# Side chain by side chain: a nanobody against a Pseudomonas acetyltransferase

The target was an acetyltransferase from Pseudomonas. The site on it combined helices, strands and loops, offering both nonpolar side chains and accessible backbone groups.

Target sequence: MSMSVQIVSAKSELFQKVCALRSRYIGDNPANEESFSDAETLRDTCSYHMAYFDGDEIVGAMRITPLGHGMSFVERVVDVGHYFAHPMDSFDANRLVLDEKYRGGMHLRSFLLQTAIWLKANTQFRYISALCRGRLVALYVDIGGHVLADDITWTNYQSSRDYSLVYLELETVFNTIKGRIAHG

The binder was a nanobody (VHH), starting from this sequence: QVQLQESGGGLVQPGGSLRLSCAASGFTFSDYLLYWVRQAPEKGLEWVSTIVDSGSSTYYKDSVKGRFTVSRDNAKNTLYLQMNSLKPEDAAQYYCARQREDVINVRQNDYRGQGTQVTVSS

Residues are numbered sequentially along each chain, without an antibody numbering scheme. On the target, the site included helical residues L42, T45 and C46, strand residues I7 and Y48, a loop spanning G68 to M71, and a patch around W118, N122 and T123. All structures and effects on binding here are computed predictions, not experimental results.

Each variant was made from, and compared with, the best design so far, called the incumbent.

## CDR1 and the target's H69 loop

Y35L, in the binder's CDR1, was predicted to destabilize the complex severely. The tyrosine had rested against target G68 and H69, and with leucine the nanobody could not be placed reliably. A flat aromatic ring may suit a glycine and a histidine better than a shorter, branched side chain does. The starting design remained the incumbent.

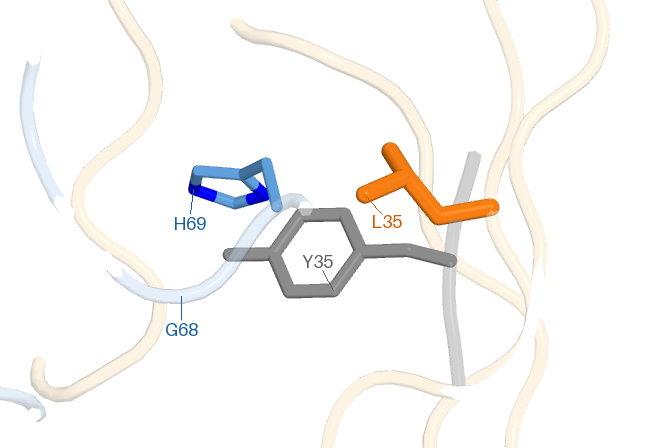
Y35L beside target G68 and H69, with the old side chain in gray, the new one in orange and target residues in blue. Throughout, dashed lines are the polar contacts of just the one model drawn; the text follows the consensus of the predictions, so the two can differ.

## Along CDR3

Q99P was predicted to destabilize the complex and was not kept. Binder Q99 had formed a hydrogen bond to the backbone of target T45, which a proline side chain cannot do. That loss may have mattered in this sequence, although the variant's pose was too uncertain to reveal what proline touched.

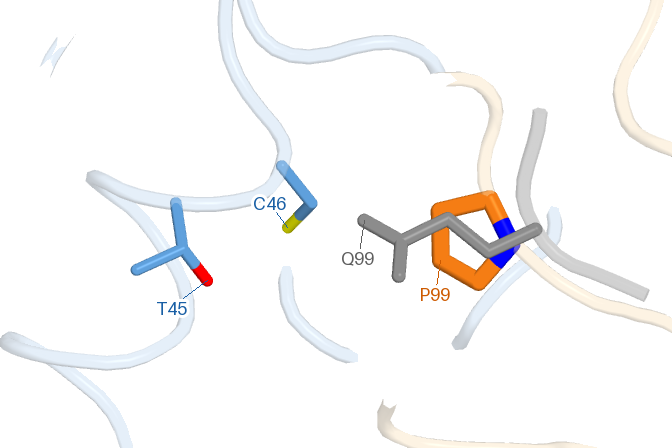
Q99P with target T45 and C46.

With Q108N, the predicted stability of the complex was essentially unchanged, and the incumbent stayed. Glutamine had lain against target T123 and Q124, with hydrogen bonds to T123 and the backbone of Q124 and F125. The shorter asparagine simply leaned on F125, while binder V103 gained contact with target W118. Either those hydrogen bonds contributed little or the new packing offset their loss.

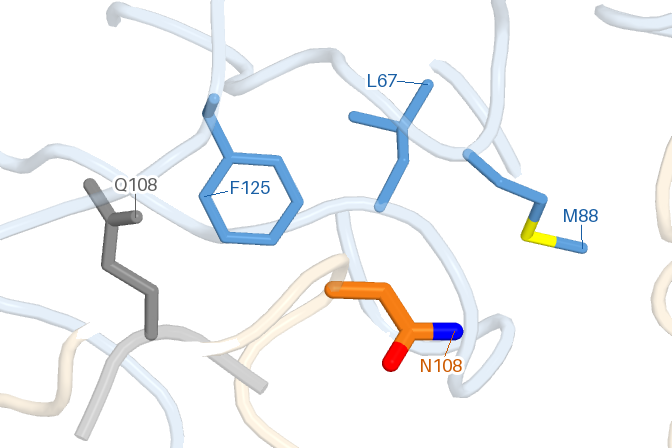
Q108N near target L67, M88 and F125, with the old binder laid onto the new pose.

E101V was predicted to stabilize the complex and became the incumbent. The glutamate had no consistent partner, and valine only grazed target T45. Nearby, binder D102 and I104 gained contacts with target K11 and S9, respectively, while binder R100 lost its contact with target P66. Since valine itself touched so little, the benefit may have come from removing an unpaired charge or letting CDR3 settle differently.

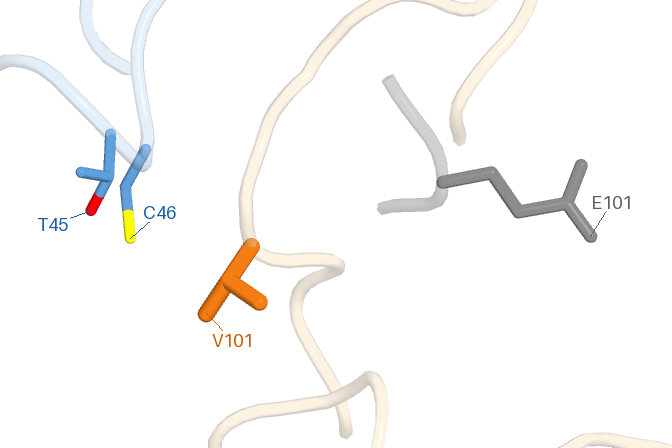
E101V near target T45 and C46, with the old binder laid onto the new pose.

The paired edits I104K/R107N were predicted to stabilize the complex further, and both were carried forward. Lysine sat against target S9 just as isoleucine had. At binder position 107, arginine had only brushed target N122, whereas the compact, neutral asparagine packed against it. That closer fit is a plausible explanation, but neither edit was tested alone, so the credit belongs to the pair.

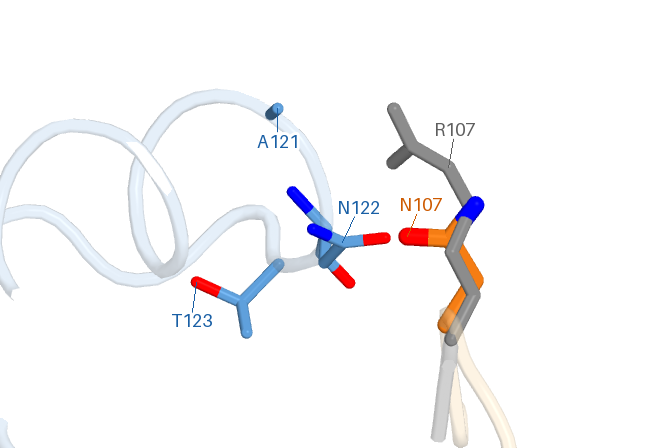
R107N with target A121, N122 and T123.

## CDR1 and CDR2, from the H69 loop to the L42 helix

For Y35N/V52Y, the prediction was a strongly destabilized complex, and both edits were dropped. Binder Y35 had covered target G68 and H69, and binder V52 had met target L42. The variant had no dependable pose. Tyrosine might have been too bulky at position 52, but its effect could not be separated from that of Y35N. As with Y35L, removing the ring at 35 accompanied a large loss.

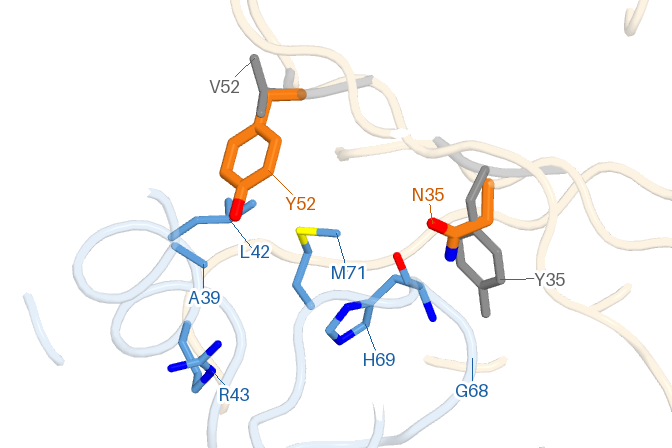
Y35N/V52Y laid onto the earlier design's pose, with target residues including L42, G68, H69 and M71.

## Position 100 in CDR3

R100L was predicted to destabilize the complex and was set aside. Arginine had made only glancing contact with target T45 and C46, and leucine scarcely reached target Y48. The nanobody shifted, however, bringing binder V101 against target C46, S47 and Y48. Binder D102 lost its hydrogen bond to target S9 and its contact with K11, and binder V103 left target S47. A residue with little direct contact can apparently still influence where its neighbors sit.

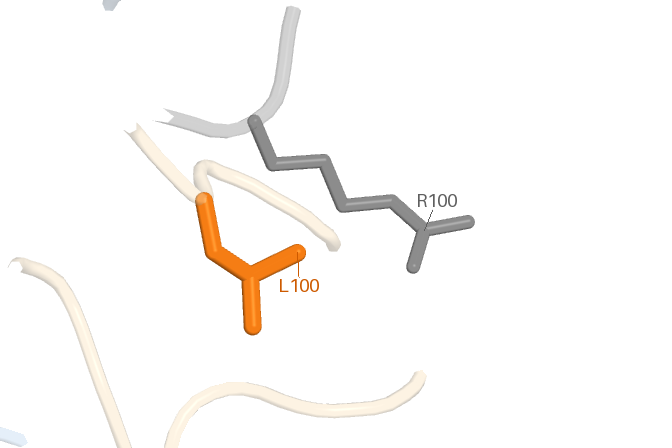
R100L, with no target residue close enough to be drawn.

Isoleucine at the same position, R100I, also destabilized the modelled complex, leaving arginine in the incumbent. The new side chain reached target F125, and the pose again moved binder V101 onto target C46, S47 and Y48. Binder D102 lost the same interactions as before, and binder Q99 parted from target H69. Together, the two variants suggest that arginine supported a loop arrangement that these nonpolar replacements did not.

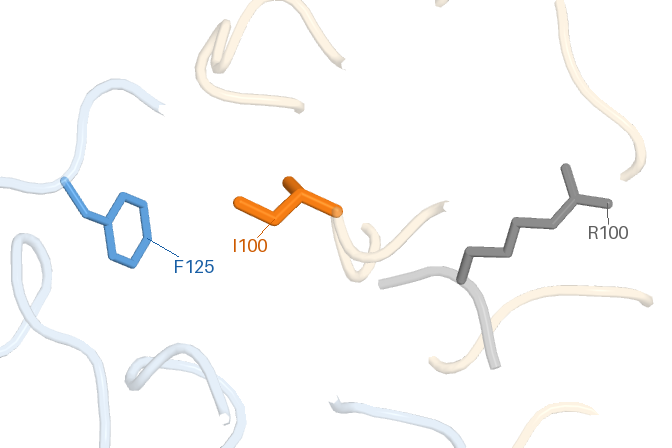
R100I beside target F125, with the old binder laid onto the new pose.

## Around target H69 and C46

T50Q, in CDR2, was predicted to destabilize the complex sharply and was discarded. Threonine had formed a hydrogen bond to the backbone of target H69, and no trustworthy placement emerged with glutamine. Glutamine can form hydrogen bonds too, but its polar group lies farther out, so this spot probably needed threonine's short reach.

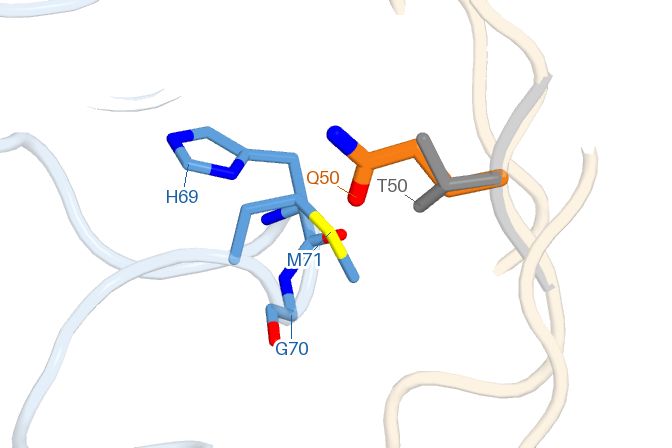
T50Q laid onto the earlier design's pose, beside target H69, G70 and M71.

Q99P, now made alongside E101V/I104K/R107N, was predicted to stabilize the complex and joined the incumbent. In this background, binder Q99 had been packing against target C46 and H69, without its original hydrogen bond to T45. Proline kept the C46 contact. The pose shifted so that binder V101 met target C46 and Y48 and binder V103 met target I7, while binder W47 left target M71 and binder D102 left target S9 and K11.

The same edit had thus given opposite results. Proline's rigidity may have become useful once there was no hydrogen bond to sacrifice and a valine at 101 was available to pack. The D102 contacts had also vanished in the R100 variants, so their loss alone is unlikely to explain those setbacks.

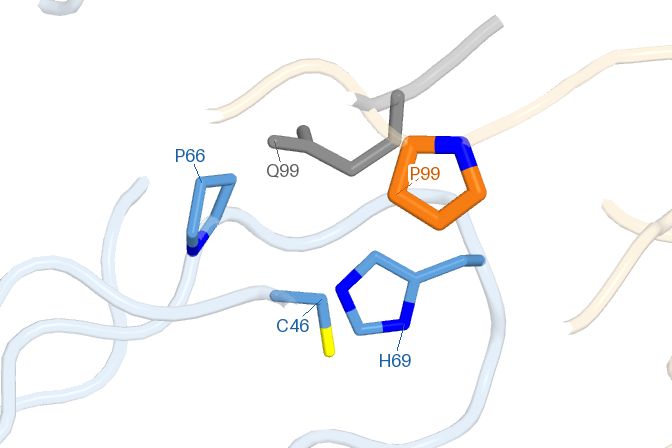
Q99P with target C46, P66 and H69.

S57V/P99N brought a large predicted destabilization, and neither edit was retained. Binder S57 had skimmed target D38, whereas valine found no steady partner. Asparagine at 99 kept contact with target C46 and restored the hydrogen bond to the T45 backbone. Binder Y59 gained contact with target L42, and binder R100 with target L67 and F125, but binder V106 came away from target Y48 and T123. That lost packing may have outweighed the gains, though neither edit can be blamed individually.

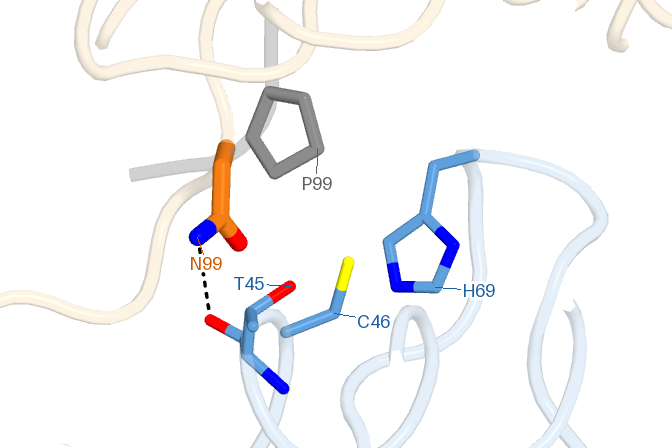
P99N with target T45, C46 and H69.

## The N122 patch and the L42 helix

N107S was predicted to destabilize the complex, so asparagine stayed. The backbone of binder N107 had been hydrogen-bonded to the backbone of target N122, while serine held no lasting contact. Serine has the same backbone groups, which suggests that the asparagine side chain helped position the main chain.

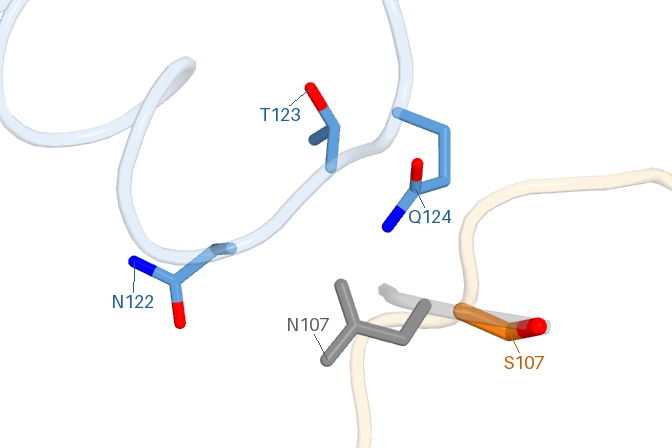
N107S with target N122, T123 and Q124.

In CDR2, D53P was predicted to stabilize the complex, giving a new incumbent. Aspartate had made no regular contact, whereas proline settled against target L42. Its nonpolar ring is a more natural partner for leucine than a carboxylate is, and it may also have stiffened the loop.

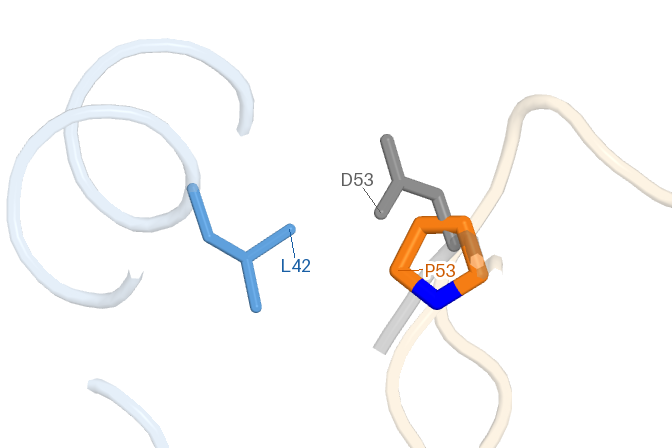
D53P beside target L42.

## CDR3 around target Y48

D102G greatly destabilized the predicted complex and was rejected. Both aspartate and glycine made only marginal contact with target Y48, so their own contacts did not explain the result. Farther along the loop, binder V106 lost its packing against target Y48, W118 and T123. Glycine's backbone freedom may have loosened the shape that held V106 in place.

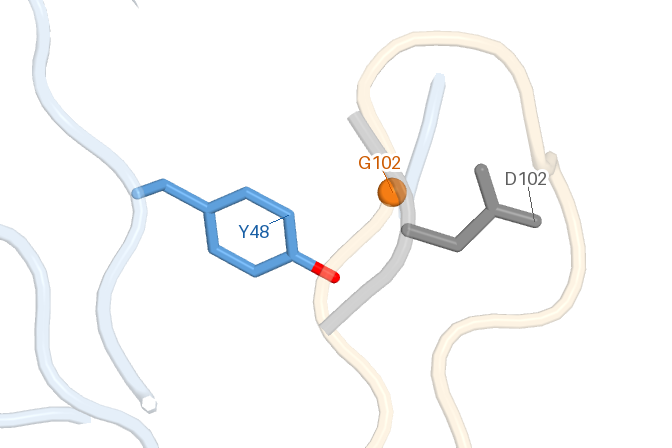
D102G beside target Y48.

V101L was predicted to destabilize the complex, and valine was retained. Valine had fitted against target C46 and Y48, and leucine touched both as well as S47. Binder L33 also reached target C46, but binder V103 lost contact with target S9. The larger side chain may have displaced that part of CDR3 at a cost that the added contacts did not repay.

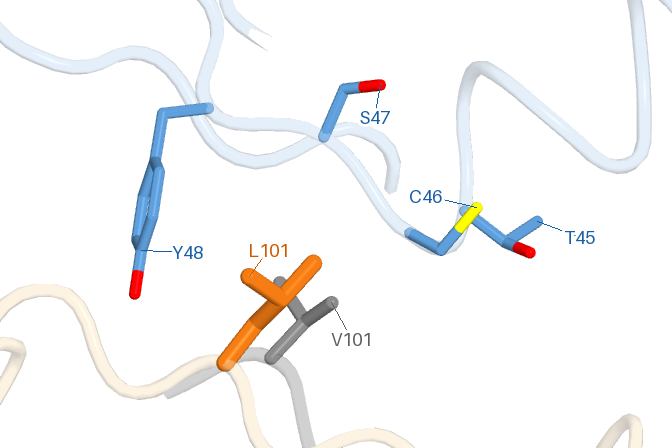
V101L with target T45, C46, S47 and Y48.

## The whole interface

The best design overall carried D53P/Q99P/E101V/I104K/R107N. It was predicted to form a far more stable complex than the starting design, with a confidently modelled interface.

Final sequence: QVQLQESGGGLVQPGGSLRLSCAASGFTFSDYLLYWVRQAPEKGLEWVSTIVPSGSSTYYKDSVKGRFTVSRDNAKNTLYLQMNSLKPEDAAQYYCARPRVDVKNVNQNDYRGQGTQVTVSS

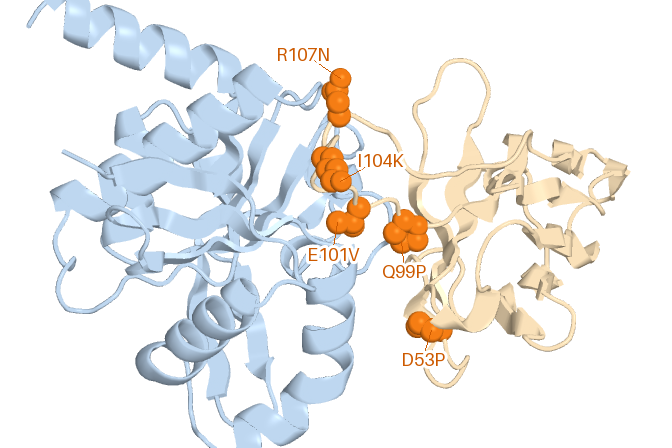
The final complex, with the target in pale blue, the binder in pale orange and side chains that differ from the start as orange spheres.

At the target's G68 to M71 loop, the predictions favored an aromatic ring at binder position 35 and a short hydrogen-bonding side chain at 50. Binder W47 shared the target H69 backbone with binder T50, while binder L33 and Y59 met target M71, although positions 33, 47 and 59 were never varied. Against target L42, the favored design used compact nonpolar residues, binder V52 and P53.

In CDR3, the predictions favored valine at 101 against target C46 and Y48, and proline at 99 once the other CDR3 edits were present. Binder V103 covered target I7 and S9, binder V106 lay against target Y48, W118 and T123, and binder N107 finished against target T123 and Q124. Binder R100 and D102 were worth keeping despite little direct contact, perhaps because they shaped the loop.

For the binder, the predictions argued against removing the ring at 35, lengthening the side chain at 50 or 101, or placing leucine or isoleucine at 100, glycine at 102 or serine at 107. They also disfavored variants that pulled V106 off the target, even when new contacts appeared elsewhere.